# Mutating a nanobody against a Phenylobacterium SRPBCC protein

The surface covered by this nanobody, on an SRPBCC family protein from Phenylobacterium, consisted mostly of β-strands and mixed charged side chains with hydrophobic ones. Every structure and binding outcome described here was computed, not measured.

Target sequence: MFELSSVATVAAAPQAVWRVLMDFAGYRAWTEAVVVDGEPTLGGSLNYRITGRFKSGTRRAIRFEGTIKLWTANREMVWTSGIPGILGLRFGFELHPSGAATEFRHYLQVSGVAAPLARRRLDRLYGPILAAVTKDLAGHLSKTRLATLRVAPDIRRRRPKPKRGGPHG

Starting nanobody: QVQLVESGGGLVQAGGSLRLSCAASGIIFSDFDMAWYRQDPGKQRALVARITTSGSTEYDDSVKGRFTISRDNAKNTVHLQMNSLKPEDTAVYYCNADNKKTFDIYWGQGTQVTVSS

This is the structural model for those sequences.
Amino acid sequence: MFELSSVATVAAAPQAVWRVLMDFAGYRAWTEAVVVDGEPTLGGSLNYRITGRFKSGTRRAIRFEGTIKLWTANREMVWTSGIPGILGLRFGFELHPSGAATEFRHYLQVSGVAAPLARRRLDRLYGPILAAVTKDLAGHLSKTRLATLRVAPDIRRRRPKPKRGGPHG
Amino acid sequence: QVQLVESGGGLVQAGGSLRLSCAASGIIFSDFDMAWYRQDPGKQRALVARITTSGSTEYDDSVKGRFTISRDNAKNTVHLQMNSLKPEDTAVYYCNADNKKTFDIYWGQGTQVTVSS
Repeated sequence: MFELSSVATVAAAPQAVWRVLMDFAGYRAWTEAVVVDGEPTLGGSLNYRITGRFKSGTRRAIRFEGTIKLWTANREMVWTSGIPGILGLRFGFELHPSGAATEFRHYLQVSGVAAPLARRRLDRLYGPILAAVTKDLAGHLSKTRLATLRVAPDIRRRRPKPKRGGPHG
Repeated sequence: QVQLVESGGGLVQAGGSLRLSCAASGIIFSDFDMAWYRQDPGKQRALVARITTSGSTEYDDSVKGRFTISRDNAKNTVHLQMNSLKPEDTAVYYCNADNKKTFDIYWGQGTQVTVSS
């Protein structure tokens, strides 16, 4: 068994982070790393696509299909895919309050007899996606927080967060 | 076949106590993190308490000091001792089993807890 993960402190309360994460259709406004379709609820179906850099549907995309198995508002979502015992995949988000901010953990855990054989490929394929989504989320919520707090000082004229596509390497 | 069967719910007056039990069959119980979740009408399930395979516990802030989760690996049971109950504790309570190594996740059918004021 192995895990790929990315962690960031996000400048928003857990409820605000959760609302962004559960708005699957809204992901395209803040990240090009993934496309998520599904029902954001326990037992809901989920289709998670890595669309490479920022192409929608025209390039060969890697799809992960599964079911939401844990769903705790403002705290945790887990969905599973793959073949139990052979190559099991556990995808998740965890939100931990950190003062006025949130520690966001985004991960893929891999189990089963085939997991060692898949490690290098999944690290190269999915590792950069985890990092990109985490960075894009933190950037998105930082801009929203600054815009909400007060009149825009000069530092608020930051360029939009750069999109990062494609696998690491 | 995996089964999680909750029991111990019911009607109780505010300030009272209940002890929920969850009996598990069809799993290697000691390999599972166990948890209690609650569901209010029209809402999603929320974590109440979790106990890991090593015995570490985690509680929602609203129940700290009032609720205690425990497990008995010899009997394949997990319990939630609910003290100082409030009307706000009224919900359906669900047993959850989560194997972090195999990613097997199971739910019980739930037990109603009703706290009258």

Residues are numbered sequentially along each chain, not by an antibody scheme. In the starting model, the binder's CDR3 lay across the target's strands around Arg90, while CDR2 paired with the target's Arg75 and Glu76. The binder's framework reached target residues Thr41, Leu42 and Lys69 to Trp71. Each mutant was built on the current lead and compared with it, beginning with the starting design.

## D31L

The binder's Asp31, in CDR1, had no persistent contact with the target. With leucine there, the mutant ranked lower than the current lead. Leu31 found no partner either, and the binder's Trp107 lost its packing against target Leu70. Any effect was probably indirect, since the new hydrophobic side chain had nothing on the target to bury itself against.

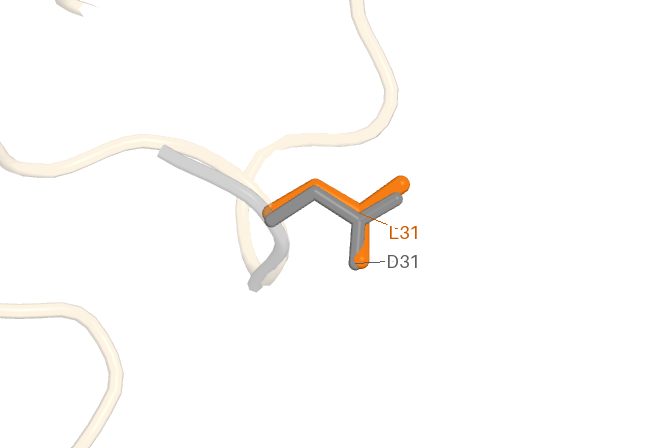
D31L, with the old side chain in gray and the new one in orange; target residues, blue in the close-ups, are too distant to be drawn here. Only one of the repeated predictions is pictured each time, with dashes for its possible hydrogen bonds; the discussion ignores those that don't recur across predictions.

## K101I

This mutation put isoleucine in place of CDR3's Lys101, which only grazed the target's Met1 and Ser111. Predicted affinity decreased sharply, and the complex could no longer be modelled with confidence. Such light contacts did not explain the loss, although a β-branched, hydrophobic residue may have suited this part of the loop poorly.

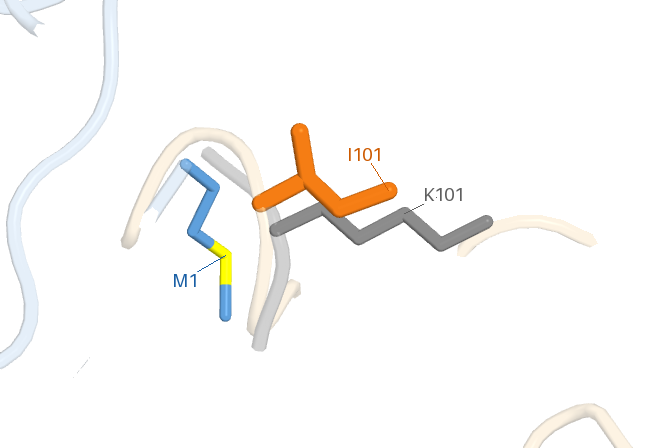
K101I, shown with the target's Met1.

## K100E

The binder's Lys100 lay against target Arg90, bringing two positive charges together, and glutamate reversed the binder's charge there. The mutant scored far below the current lead and had no reliable binding pose. Charge complementarity with Arg90 would have suggested the opposite result, so that pairing alone was a poor guide to this position.

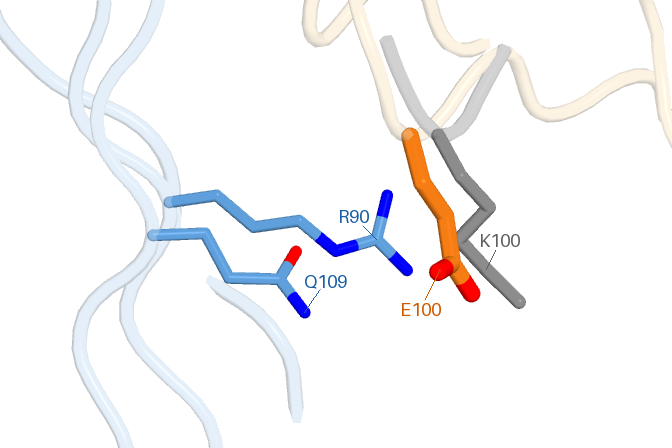
K100E laid onto the earlier design's pose, with target Arg90 and Gln109.

## I105L

Ile105 in CDR3 rested on the target's Lys69 and Leu70. Exchanging it for its isomer, leucine, was expected to reduce affinity greatly. No convincing complex emerged. Because size and hydrophobicity were essentially preserved, the position of the branch probably mattered, either for the fit or for the local backbone.

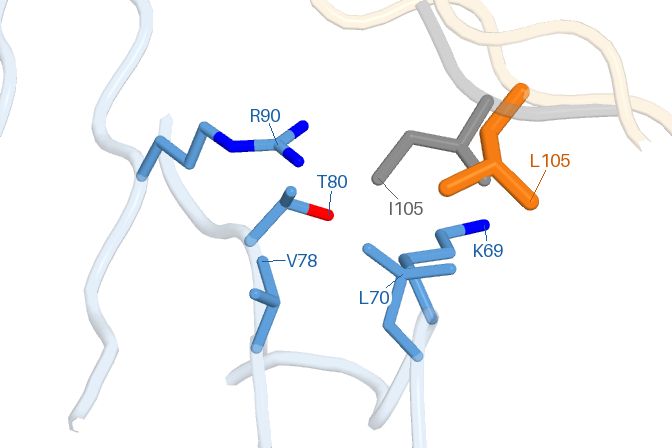
I105L among target Lys69, Leu70, Val78, Thr80 and Arg90.

## K101Q

Here glutamine replaced the binder's Lys101, the residue that brushed target Met1 and Ser111. Predicted affinity was essentially unchanged, and the current lead stayed in place. Gln101 leaned on Met1, while the binder's Leu47 lost contact with target Arg75. The positive charge thus seemed dispensable, provided the side chain remained long, flexible and polar.

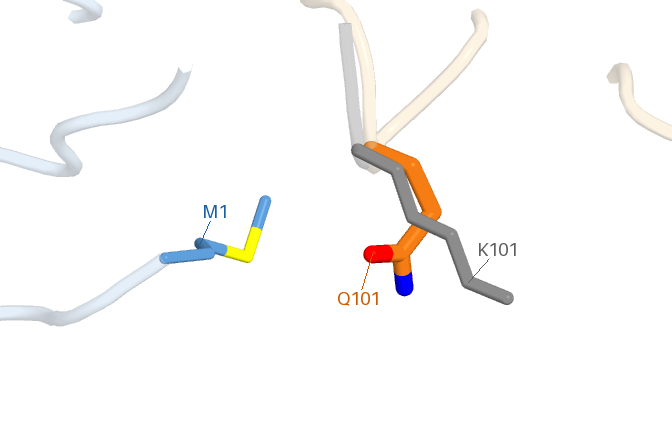
K101Q beside the target's Met1.

## F103W

The binder's Phe103 made broad contact with the target, touching Met1, Gly88 to Arg90 and Gln109 to Ser111. The tryptophan mutant underperformed badly in silico, and its placement on the target was uncertain. The larger indole ring may have been too bulky for that site.

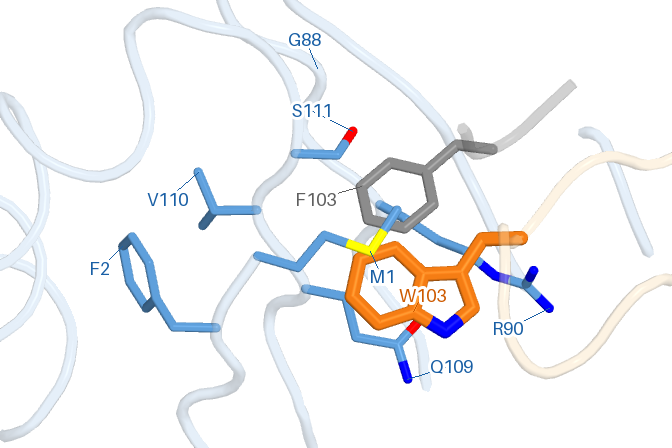
F103W with nearby target residues, including Met1, Gly88, Arg90 and Gln109 to Ser111.

## N99Y

Asn99 in CDR3 made only a glancing contact with target Arg90. Tyrosine in its place ranked far lower, without a dependable model of the complex. So little contact was at stake that I suspected a disturbance of the loop's own shape.

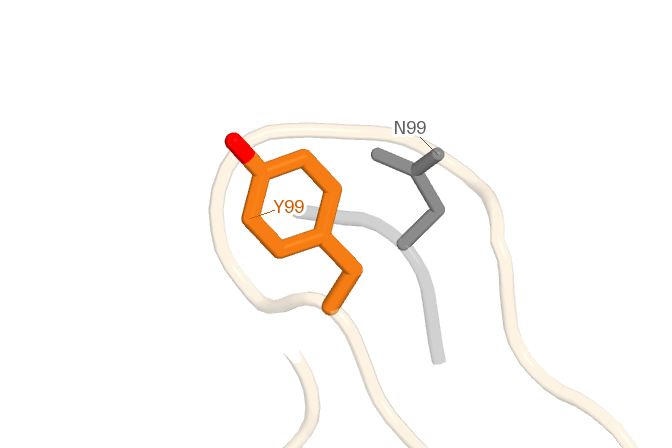
N99Y, with no target residue near enough to be drawn.

## F32V + K101D

This mutant changed the binder's Phe32, a CDR1 residue with no stable target contact, along with Lys101 at the margin of target Met1 and Ser111. It scored well below the current lead, a large drop. Val32 stayed clear of the target, and Asp101 just skimmed Ser111. The contacts offered little explanation, and either mutation could have been responsible.

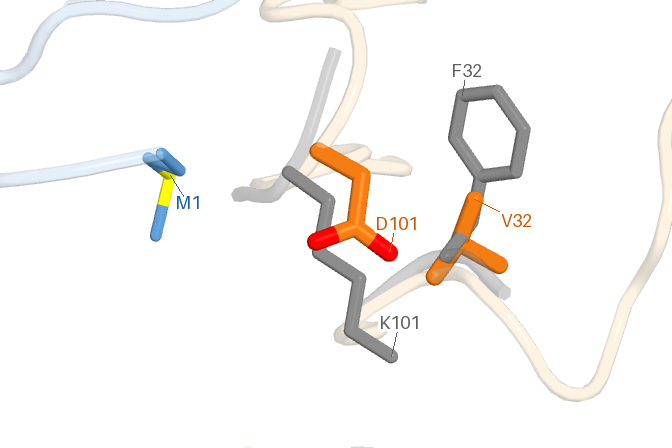
F32V + K101D, with the target's Met1.

## R50N + E58F

In CDR2, Arg50 formed a salt bridge with target Glu76, and Glu58 formed one with target Arg75. Substituting asparagine and phenylalanine caused a steep decrease in predicted affinity and left no trustworthy pose. Removing both complementary charges was a plausible cause, though their separate contributions were unknown.

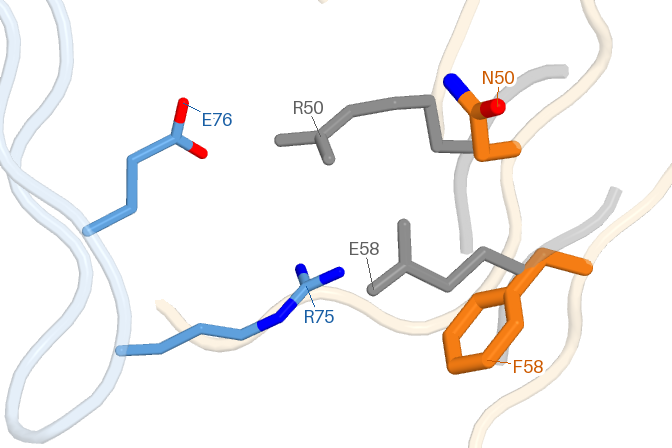
R50N + E58F opposite target Arg75 and Glu76.

## N99I

The binder's Asn99, at the fringe of target Arg90, was changed to isoleucine. This was expected to reduce affinity severely, and the binding mode was poorly defined. With both an aromatic and an aliphatic replacement faring alike, the small polar amide seemed important, perhaps for supporting the CDR3 conformation.

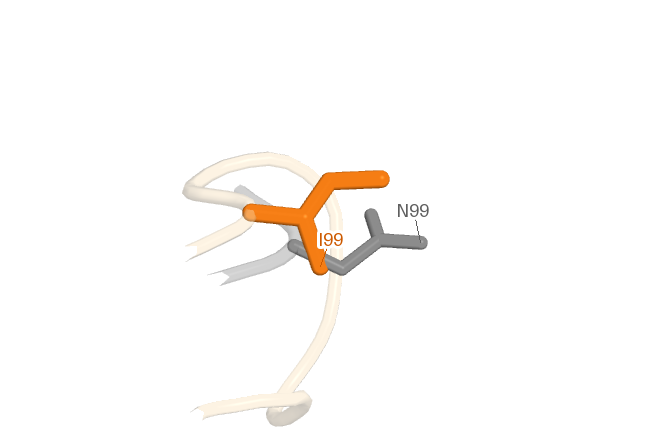
N99I, for which no target residue lies close enough to show.

## K100N + I105T

Asparagine replaced the binder's Lys100, next to target Arg90, and threonine replaced Ile105, over target Lys69 and Leu70. Together they ranked much lower than the current lead and gave no credible complex. Threonine kept the β-branch but gave up hydrophobic surface, which may have been costly. This mutant could not separate that effect from the change at position 100.

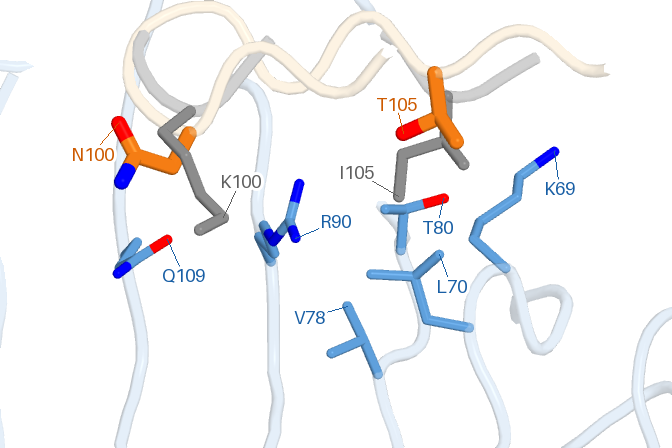
K100N + I105T, with target Lys69, Leu70, Val78, Thr80, Arg90 and Gln109.

## T102H + I105R

The binder's Thr102 lightly touched target Ser111, while Ile105 covered target Lys69 and Leu70. With histidine and arginine at these positions, the mutant underperformed by a wide margin in silico. Its pose was unresolved. Arginine would have brought a positive charge near Lys69, a possible liability, but the bulkier histidine could also have contributed.

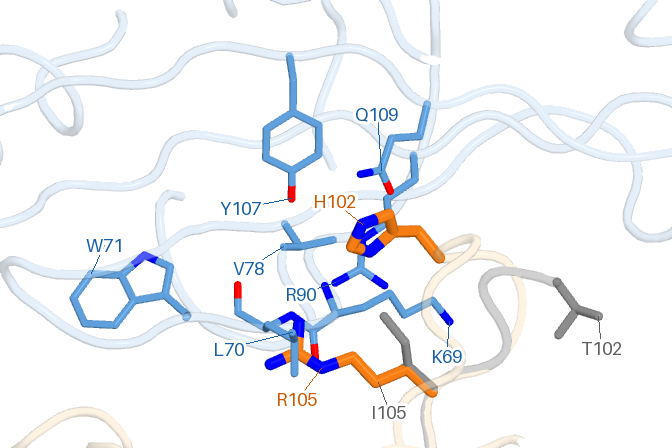
T102H + I105R laid onto the earlier design's pose, with target residues including Lys69, Leu70, Val78 and Arg90.

## N99H + F103H

Histidine replaced both the binder's Asn99, which grazed target Arg90, and Phe103, which spanned the target strands carrying Arg90 and Gln109. Predicted affinity decreased drastically, and the nanobody could not be placed reliably. Position 99 had already proved sensitive, and a polar ring at 103 may have packed poorly, so the cause remained ambiguous.

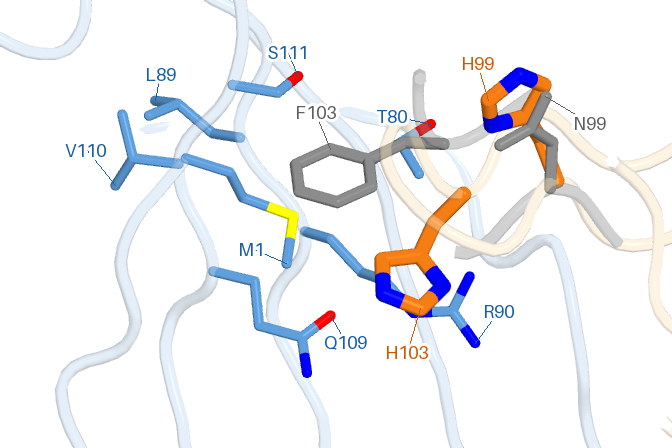
N99H + F103H laid onto the earlier design's pose, with target residues including Met1, Leu89, Arg90 and Gln109.

## F103Y

Tyrosine added a hydroxyl to the binder's Phe103, whose ring sat among target Met1, Gly88 to Arg90 and Gln109 to Ser111. The mutant scored far below the current lead, with no well-defined complex. As with tryptophan, a larger and more polar ring apparently could not be accommodated.

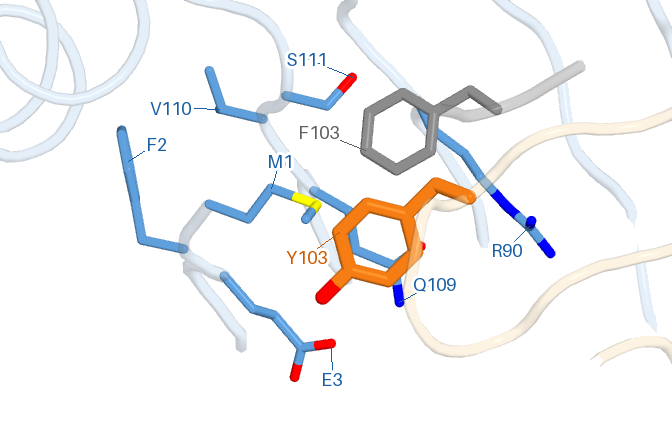
F103Y with target Met1 to Glu3, Arg90 and Gln109 to Ser111.

## K100N + F103V

This pair changed the binder's Lys100, beside the like-charged target Arg90, and Phe103, with its broad footprint from target Gly88 and Leu89 across to Met1 and Ser111. The mutant ranked far higher and became the current lead, with both mutations carried forward.

The CDR3 contacts had rearranged. Val103 kept target Gly88 and Leu89 but now also nestled against Thr80 and Pro84. Asn100 made a backbone hydrogen bond with target Gln109. The binder's Lys101 settled against target Met1, and Thr102 gained a backbone hydrogen bond with target Arg90 and packing against Ser111.

A compact hydrophobic residue at 103 may have let the loop sit closer to the strands, while asparagine removed a charge repulsion. Neither mutation was tested alone, and K100N had also appeared in a much lower-ranked pair, so the credit belonged to the combination.

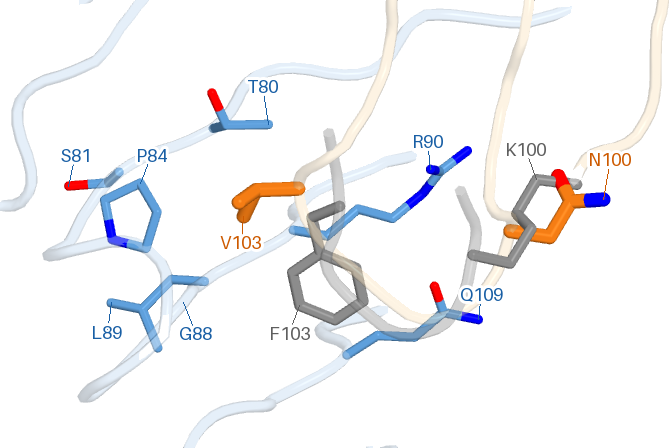
K100N + F103V, with target residues including Thr80, Pro84, Gly88, Leu89, Arg90 and Gln109.

## N100R

In the new lead, the binder's Asn100 had a backbone hydrogen bond with target Gln109. Arginine there outperformed it in silico, and this mutant became the current lead.

Arg100 formed salt bridges with target Glu76 and Glu94, despite lying near the positive Arg90. The binder's Lys101 also gained contact with target Gln109, and Val103 with Arg90. The acidic pair probably outweighed the repulsion, which might also explain why glutamate had fared poorly here. The original lysine had not made these bridges, so arginine's reach, the rearranged loop, or both may have been needed.

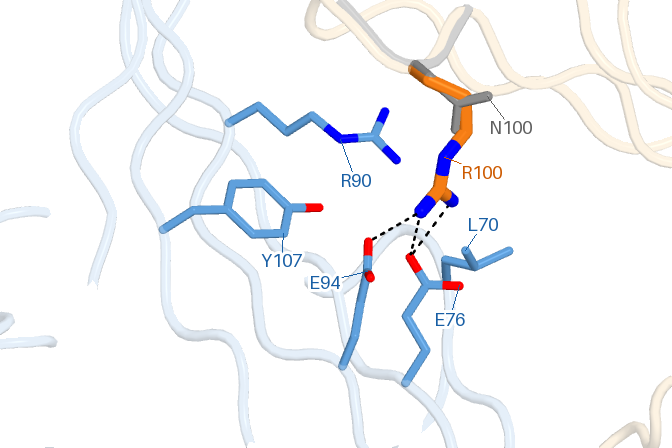
N100R with target Leu70, Glu76, Arg90, Glu94 and Tyr107.

## T102G

The binder's Thr102 now lay against target Ser111 and shared a backbone hydrogen bond with target Arg90. Trimming it to glycine decreased predicted affinity, so the mutation was not kept. The hydrogen bond survived, and the binder's Arg100 gained a backbone bond with target Gln109. However, the Ser111 packing disappeared, as did the contact between the binder's Lys101 and Gln109. Lost packing and greater loop flexibility were likely reasons.

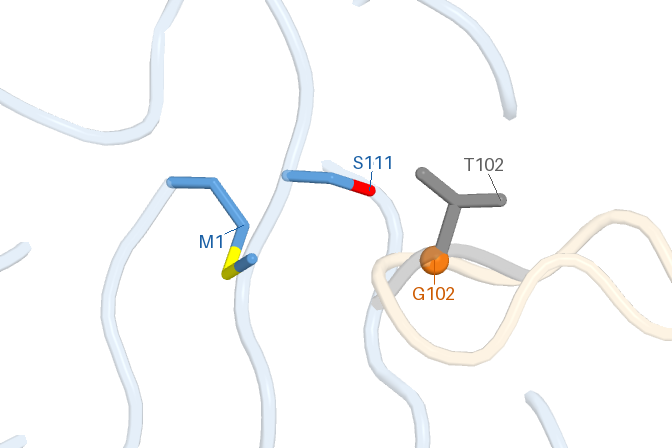
T102G near target Met1 and Ser111.

## The final design

The best design carried K100R + F103V, with position 100 reached by way of asparagine. It ranked far higher than the starting nanobody, and its interface was predicted with confidence.

Final sequence: QVQLVESGGGLVQAGGSLRLSCAASGIIFSDFDMAWYRQDPGKQRALVARITTSGSTEYDDSVKGRFTISRDNAKNTVHLQMNSLKPEDTAVYYCNADNRKTVDIYWGQGTQVTVSS

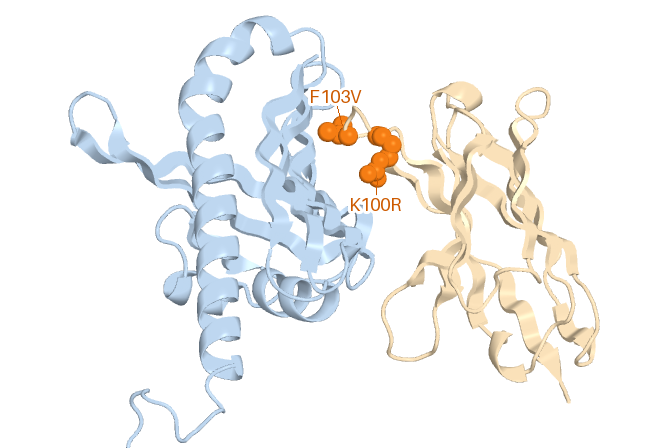
The final complex, with the target in pale blue, the binder in pale orange and the side chains that differ from the start as orange spheres.

## What this target wants from a binder

The predictions favored a CDR3 fitted closely around target Arg90, which formed a salt bridge with the binder's Asp98 and backbone hydrogen bonds with Asn99 and Thr102. Arginine at binder position 100 reached target Glu76 and Glu94, and a compact valine at 103 suited the patch of Thr80, Pro84, Gly88 and Leu89. The models also preferred a long polar residue at 101 near target Met1, threonine at 102 against Ser111, and isoleucine at 105, which ended up against Lys69 and Val78.

Outside CDR3, the binder's Glu58 kept its salt bridge with target Arg75. Arg50 ended up near that same positive residue and no longer bridged to Glu76, so its value was less clear. In the framework, Tyr37 and Gln44 hydrogen-bonded to target Thr72 and Thr41, respectively, Arg45 covered Leu42, and Trp107 contacted Leu42, Leu70 and the Lys69 backbone. These framework residues were never varied.

On the starting design, the predictions disfavored larger rings at 103, bulky or hydrophobic replacements at 99, glutamate at 100, isoleucine at 101, even leucine at 105, and removal of both CDR2 charges together. Leucine at 31, away from the interface, also ranked lower, as did glycine at 102 in the improved loop.